# Reviewing a nanobody against Corallinophycidae uracil phosphoribosyltransferase

A helical aspartate, flanked by hydrophobic side chains in a lysine-rich surface, marked the site on this target, the uracil phosphoribosyltransferase (UMP pyrophosphorylase) of Corallinophycidae.

Target sequence: MKLNIHILSHPIIQYLSSITKEKNLQSNIKNHTLKQLGLFLLYETMRNWLTTHKLTIKTINEHKSITIIDSKESYTIITNTNNNLSLIQELQYLLPKCDINFIPIKILDSINISSLNQIIEIINPYQKIIIISHNINTKYMLKLMLYLTDINNVKIQQIRLIAINCTTENLISISKTYPKLNVYTTGIEKNKKTP

Starting nanobody: EVQLVESGGGLVQPGRSLTLSCAASGFDLDDSVMGWYRQAPGKQRELVAAIIDDITVYADSVKGRFTISRDNAKNSIYLQMNSLRPEDTALYYCALRQGPYASSDDRPYYYWGQGTQVTVSS

Backbone model:
Amino acid sequence: MKLNIHILSHPIIQYLSSITKEKNLQSNIKNHTLKQLGLFLLYETMRNWLTTHKLTIKTINEHKSITIIDSKESYTIITNTNNNLSLIQELQYLLPKCDINFIPIKILDSINISSLNQIIEIINPYQKIIIISHNINTKYMLKLMLYLTDINNVKIQQIRLIAINCTTENLISISKTYPKLNVYTTGIEKNKKTP
Amino acid sequence: EVQLVESGGGLVQPGRSLTLSCAASGFDLDDSVMGWYRQAPGKQRELVAAIIDDITVYADSVKGRFTISRDNAKNSIYLQMNSLRPEDTALYYCALRQGPYASSDDRPYYYWGQGTQVTVSS
């Protein structure tokens, strides 16, 4: 069984990803680099999801045509830590109907299904869901996928996972139960067993 | 052919315990998503507990009182129900998702048992 794995090999994405791994990087430089990386990750991940329309507006001088993102679709971003805030901070301004949900690992372990329903609004079957994190925590991901797909009947095609880094073990574990999930990453590491 | 057989239901007094079991046949439980659902009269079927590998999820109303477990050697899952309340009265169904997406439309498809009745009353 296979995941749909997309390694984002663009040189700018690879460069920014490597900067975020520097141990001694100043906090403000790291946060700035994460903002840039978040925009490029969204850019690459959303390539086939976004639709646009032209809108004619009337100004004092003339009619002008502008391009807008289709507002009939809605987007839900889910992330597991406030440390990912820089990664997703600018995304809400790019997407016209975007809801951002911070669900830490500890909260997911303690929150039951009805509590998650209050935090994550799943409005329609065409809602697009982006799960984004620095690394994959397999237990967290499997619980979240269970909630979205098996409990709330979200189609797996409505979900895209973005992980800056992941391990072969992460991907194998997810693929056993959710083999058609689209996963976007900057790189895959082998033989890591840490959460 | 997948078959799910629930057992262990019955009439009990409030505060007592029951264990439900679900024996699965026609499929290996490894890598399957299994769960217990319940439906009270006039209400929609609701999740009680689910298990995938060693990861469990519980409804808020049962968390801390109910425990789902799996025995792969017996091809069975269990629901230990402690401190039962009248609100727990319902028909309890075992559910199995055979394979991650058995249908071509990429939605989860569940097999359901016939259900076992749990009644909690004085």

Every structure and every change in binding described here was computed, and none was measured. Numbering runs sequentially along each chain and follows no antibody scheme.

That aspartate, target D150, initially met binder V33, R97 and Y110. CDR2 lay against the target helix carrying L142 and K143, the framework reached target N112 to S114, and CDR3 extended toward target K155 to Q157. Each candidate was compared with its parent, the best design at that point.

## V57A+G99Q

Within the binder, V57A+G99Q increased predicted affinity. In CDR2, V57 had touched target I113, K143, L146 and I151, whereas the smaller alanine kept only I113. In CDR3, Q99 grazed target M1, K176 and T177, where glycine had made no lasting contact. These contacts did not readily explain the gain. Both swaps were carried forward.

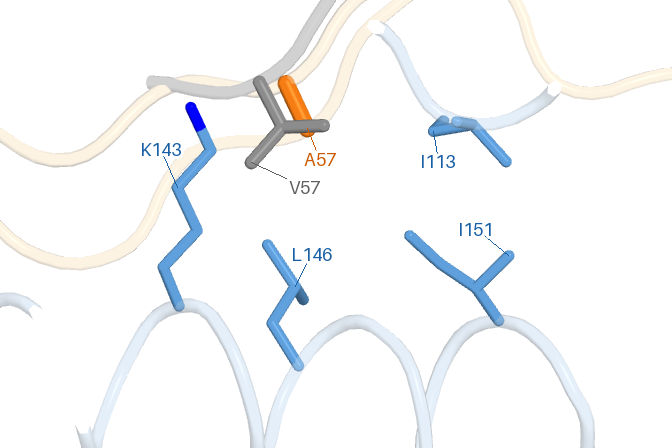
V57A beside target I113, K143, L146 and I151, with the old side chain gray, the new one orange and target residues blue. In every panel, a dashed line is a polar contact in that particular model; the text counts only contacts that most of the models share.

## I55W+D106M

I55W+D106M amounted to a large downgrade in predicted binding. Binder I55 had rested against target K139, L142 and K143, while D106 in CDR3 had hydrogen-bonded to target Q157 and paired with K180. The candidate could not be placed reliably, so crowding by tryptophan and loss of the acid remained only possible causes.

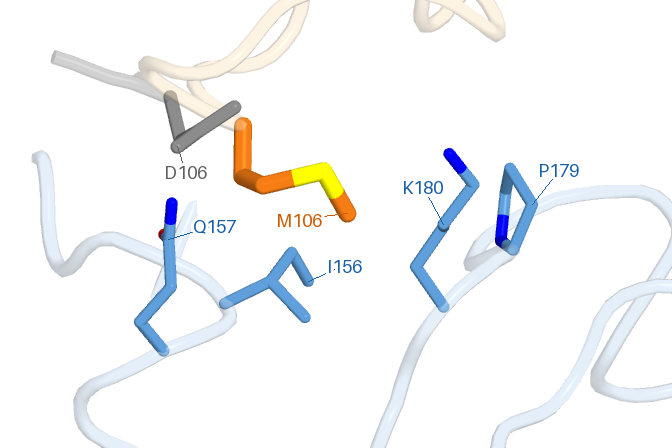
D106M with target I156, Q157, P179 and K180.

## D106Y+P108E

Next came D106Y+P108E, which left predicted binding about the same. Binder Y106 exchanged the aspartate's polar partners for contact with target T149 and Y178 and a hydrogen bond to the P179 backbone. Binder E108 lost proline's fit against target T149 and D150. Gains and losses may have cancelled, and the parent stayed.

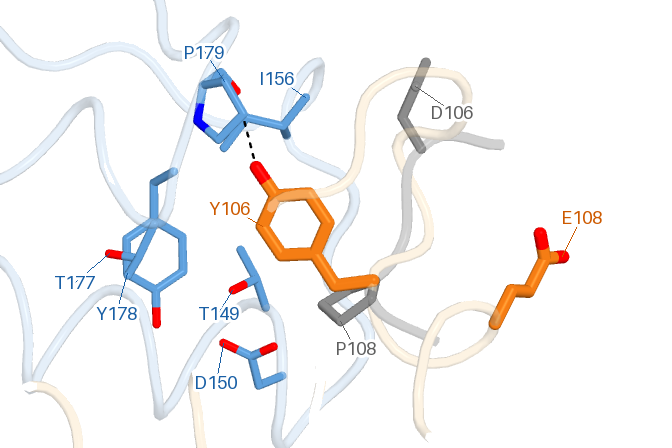
D106Y+P108E near target T149, D150, Y178 and P179, with the old binder overlaid on the new pose.

## Y101D+R107E

Per the model, Y101D+R107E probably lowered affinity. In CDR3, Y101 had leaned on target I156, but aspartate only brushed K180. Binder E107 removed arginine's unfavorable charge beside target K155, yet also lost its packing there and its hydrogen bond to the target N153 backbone. Contacts with target I113 and S114 fell away too.

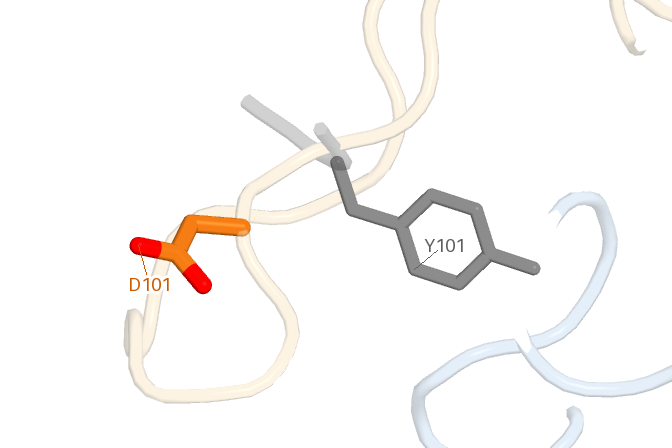
Y101D, with the old binder overlaid on the new pose and no target residue near enough to draw.

## Y101A+R107N

Introducing Y101A+R107N lowered the binder's computed affinity. Neither new side chain held on to the target, so their predecessors' contacts with target I156, N153 and K155 disappeared. Neutral replacements had now failed as acidic ones had, suggesting that lost contact mattered more than added charge.

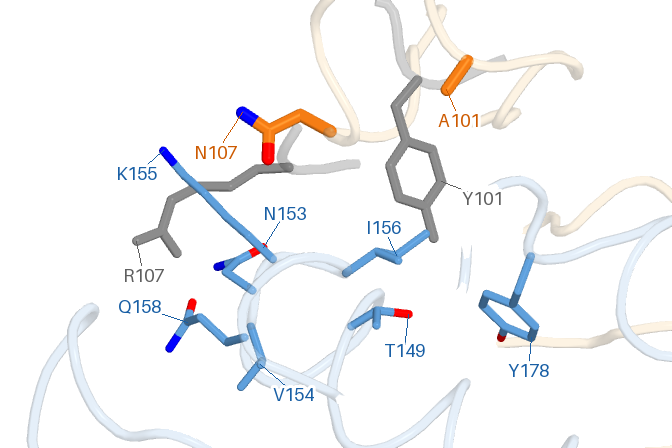
Y101A+R107N with target N153, K155, I156 and their neighbors.

## Y101D+P108A

The Y101D+P108A change decreased predicted affinity. Binder D101 again gave up target I156, and A108 barely reached target D150, where proline had fitted against both T149 and D150. Binder Y58 also lost its backbone hydrogen bond to target I113. Thinner CDR3 packing was a plausible cause, though neither swap was isolated.

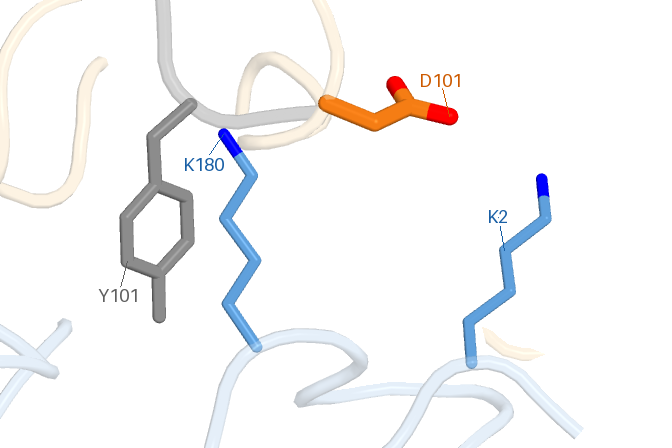
Y101D near target K2 and K180, with the old binder overlaid on the new pose.

## I52L+P100Y

I52L+P100Y counted as an upgrade to modelled binding. In CDR2, L52 kept target T177 and traded L146 and Y178 for L142, while binder V33 picked up L146. In CDR3, Y100 lay against target M1 and P179, where the parent's proline had no stable partner. Either the repacking or the added ring could have helped, and both swaps entered the parent.

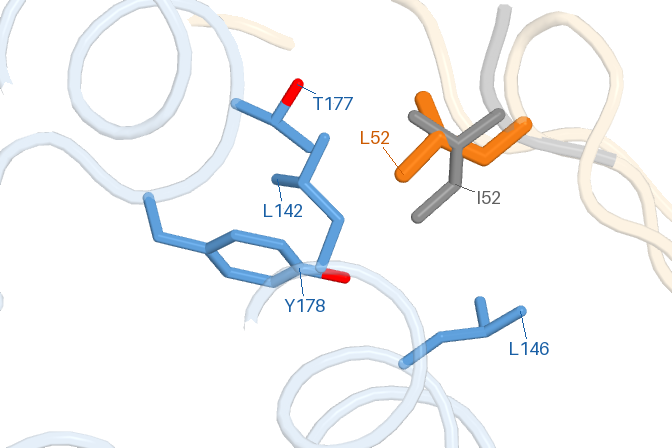
I52L among target L142, L146, T177 and Y178.

## Y101E

Then came Y101E, which helped predicted binding. In this parent, binder Y101 no longer reached target I156 and only skimmed K180, so the ring probably had little left to contribute. Glutamate settled against target M1, and its charge may have suited the nearby lysines, although no salt bridge appeared. The swap was kept.

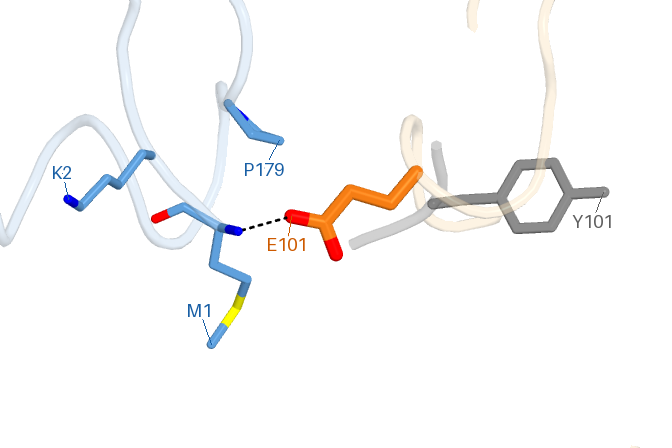
Y101E beside target M1, K2 and P179.

## D31Y+Y110D

By the model's account, D31Y+Y110D lowered affinity sharply. In CDR1, Y31 stayed against target K176 and hydrogen-bonded to it, without the earlier backbone bond to T177. In CDR3, D110 lost tyrosine's hydrogen bonds to target D150. The pose shifted, and binder V33 left D150 as well. Replacing a partner of that aspartate with another acid was the likelier problem.

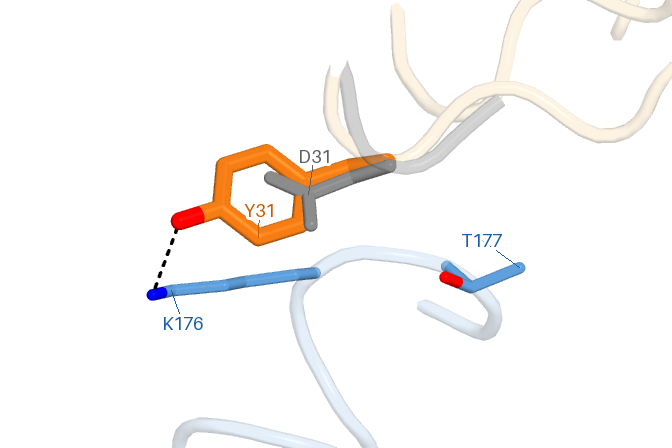
D31Y with target K176 and T177.

## A57V+R107E

Introducing A57V+R107E greatly reduced predicted affinity. Binder V57 regained target I113, K143, L146 and I151 in place of alanine's contact with Y147. Binder E107 formed a salt bridge with target K155 but lost the hydrogen bond to the N153 backbone. The contacts looked mostly favorable and did not account for so large a drop.

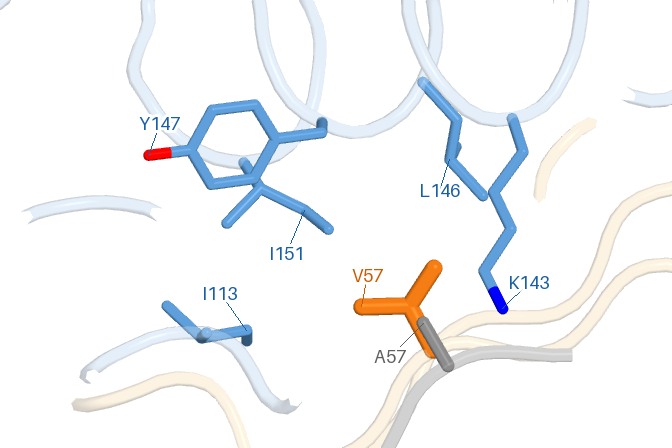
A57V among target I113, K143, L146, Y147 and I151.

## R107W

Within the binder, R107W decreased computed affinity. Tryptophan still lay along target K155 and removed the repulsion, but it made no hydrogen bond to the target N153 backbone. This single swap suggested that arginine's long reach as a hydrogen-bond donor outweighed the cost of a neighboring positive charge.

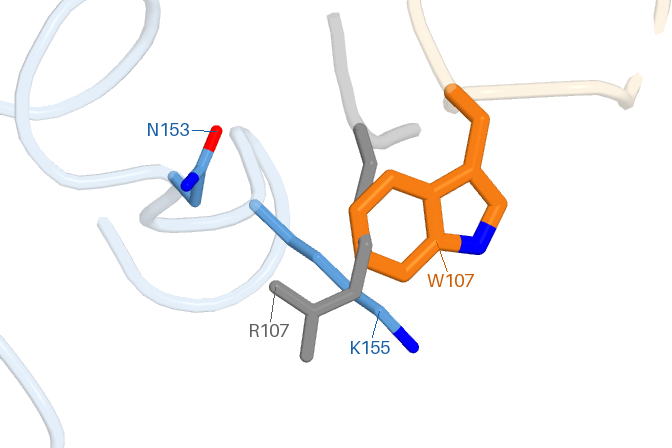
R107W beside target N153 and K155.

## I55L+Y58N

I55L+Y58N was a steep downgrade to predicted binding. In CDR2, L55 retained target L142 and K143 but lost K139, and N58 preserved the backbone hydrogen bond to target I113. Binder A57 slipped off target Y147. These modest changes explained little, though the original side chains may have supported the shape of CDR2.

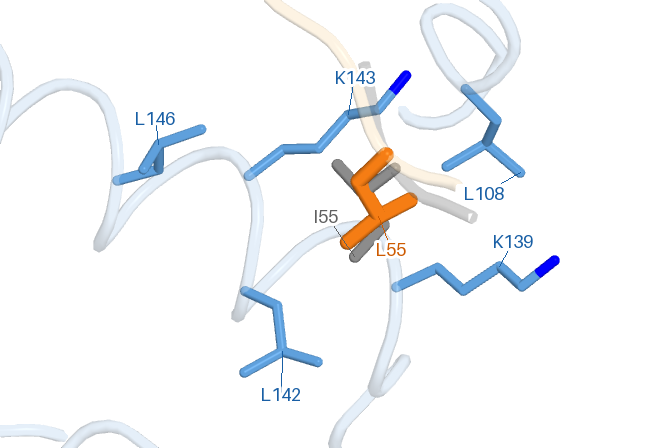
I55L with target K139, L142, K143 and their neighbors.

## D31E+L52M

As for D31E+L52M, it hurt modelled binding. The longer binder E31 gained a salt bridge to target K176, and binder M52 added target Y178 to leucine's contacts. Binder A57 moved from target Y147 to I113. Nothing here clearly explained the loss, although holding more flexible side chains still can carry a cost.

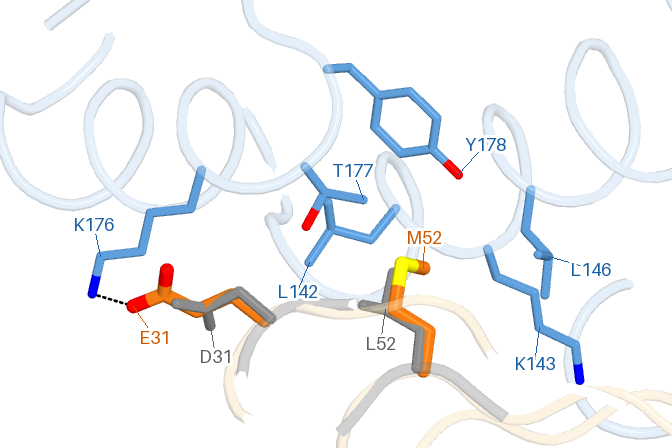
D31E+L52M near target L142, K176, T177 and Y178.

## Q98F

Per the model, Q98F probably lowered affinity. Neither glutamine nor phenylalanine at this CDR3 position engaged the target steadily, and the only new contact was binder R97 pressing against target D150. Any effect was presumably indirect, perhaps through the loop's conformation.

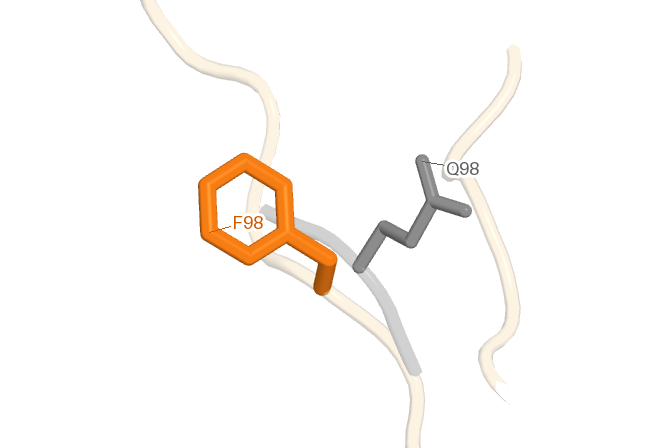
Q98F, with no target residue close enough to show.

## Y58L+R107N

Introducing Y58L+R107N reduced expected affinity. Binder L58 lost the backbone hydrogen bond to target I113 and only grazed N112. The short binder N107 scarcely reached target K155 and no longer bonded to N153. Losing backbone anchors in separate parts of the site could have loosened the fit.

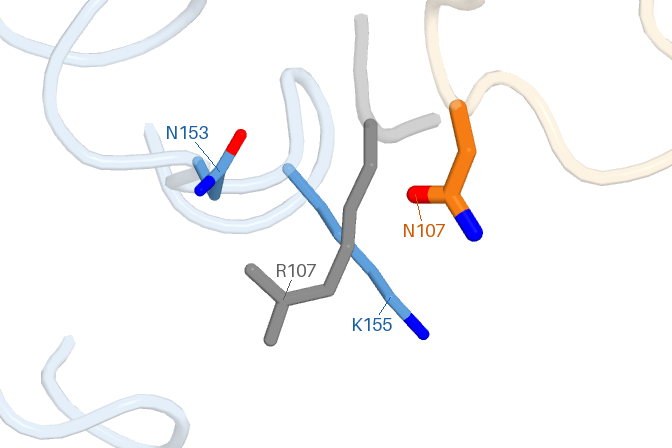
R107N beside target N153 and K155.

## I55M+Y100Q

The I55M+Y100Q change decreased predicted affinity by a wide margin. Binder M55 kept isoleucine's partners. Binder Y100, however, had by now nestled against target I156, Y178 and P179, and glutamine merely brushed K180. Binder R107 also lost its hold on target N153 and K155. The missing ring seemed the likelier cause, without clearing methionine.

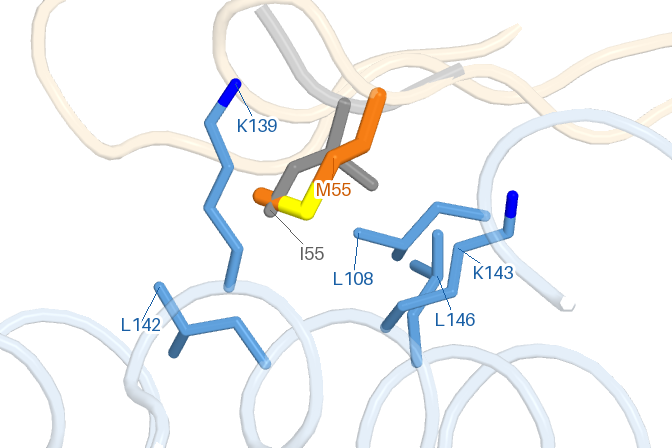
I55M with target K139, L142, K143 and their neighbors.

## D31Y+S104P

D31Y+S104P was an upgrade to predicted binding. Binder Y31 added a hydrogen bond to target K176, this time keeping the backbone bond to T177. Binder position 104 had no lasting target contact before or after, though proline may have stiffened CDR3. Both swaps were kept, with the credit unresolved. The result also pointed toward Y110D as the cause of the earlier D31Y+Y110D loss.

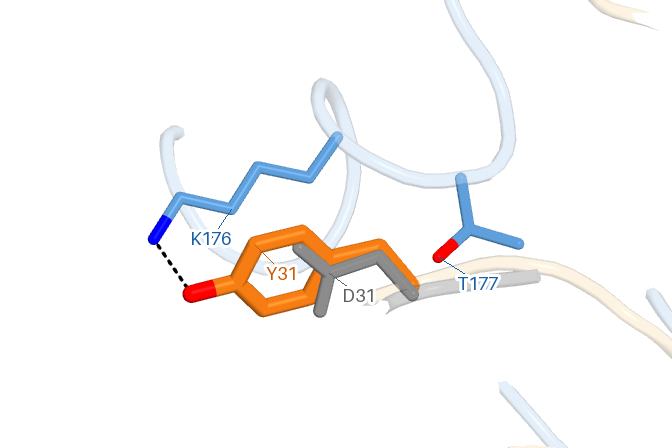
D31Y next to target K176 and T177.

## S103D

As for S103D, it hurt computed binding. The CDR3 serine had no steady partner, and aspartate only skimmed target K180. Meanwhile, binder Y100 lost a hydrogen bond to target T149, binder D106 lost its backbone bond to target I156, and binder R97 stopped resting on target T177. The swap apparently unsettled the loop.

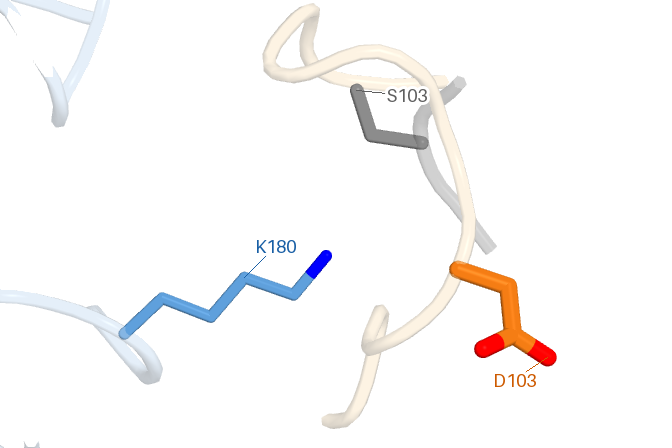
S103D near target K180, with the old binder overlaid on the new pose.

## V57A+G99Q+I52L+P100Y+Y101E+D31Y+S104P

The best design was the D31Y+S104P candidate, which carried all of these swaps. Its predicted binding was far better than that of the starting nanobody, and its interface was modelled with confidence.

Final sequence: EVQLVESGGGLVQPGRSLTLSCAASGFDLDYSVMGWYRQAPGKQRELVAAILDDITAYADSVKGRFTISRDNAKNSIYLQMNSLRPEDTALYYCALRQQYEASPDDRPYYYWGQGTQVTVSS

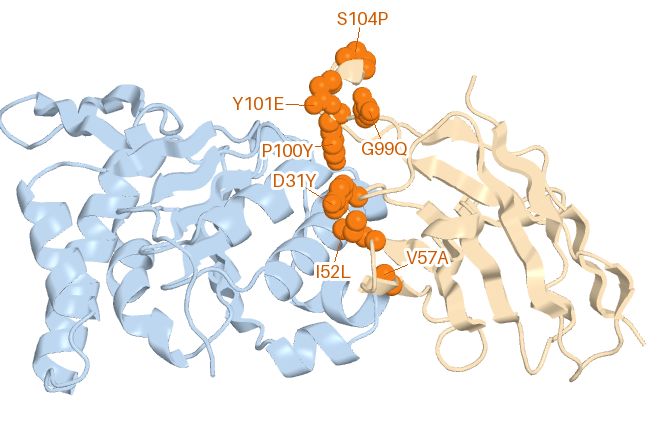
The whole final complex, with the target pale blue, the binder pale orange and the side chains changed from the start as orange spheres.

## What the predictions favored

Around target D150, the predictions favored a positive charge at binder 97, a tyrosine donor at 110, and compact nonpolar residues at 33 and 108. Elsewhere in CDR3, they favored an aromatic ring at 100 against target I156, Y178 and P179, and arginine at 107 reaching the target N153 backbone. Aspartate at binder 106 served target Q157 and K180, though tyrosine was tolerated alongside P108E. With binder Y100 present, glutamate was preferred to tyrosine at 101.

Along the target's L142 helix, the best design used leucine at binder 52 and isoleucine at 55, with a small alanine at 57. Binder Y31 met target K176, while framework L47, D60 and K63 held the target's S110 to S114 stretch.

The predictions argued against replacing binder R107 and against Q98F or S103D. On evidence from paired swaps only, they also disfavored changing binder I55, Y58, Y100 or Y110. Adding acids simply to match the target's lysines was unreliable, since candidates with new salt bridges to K155 or K176 still lost predicted affinity.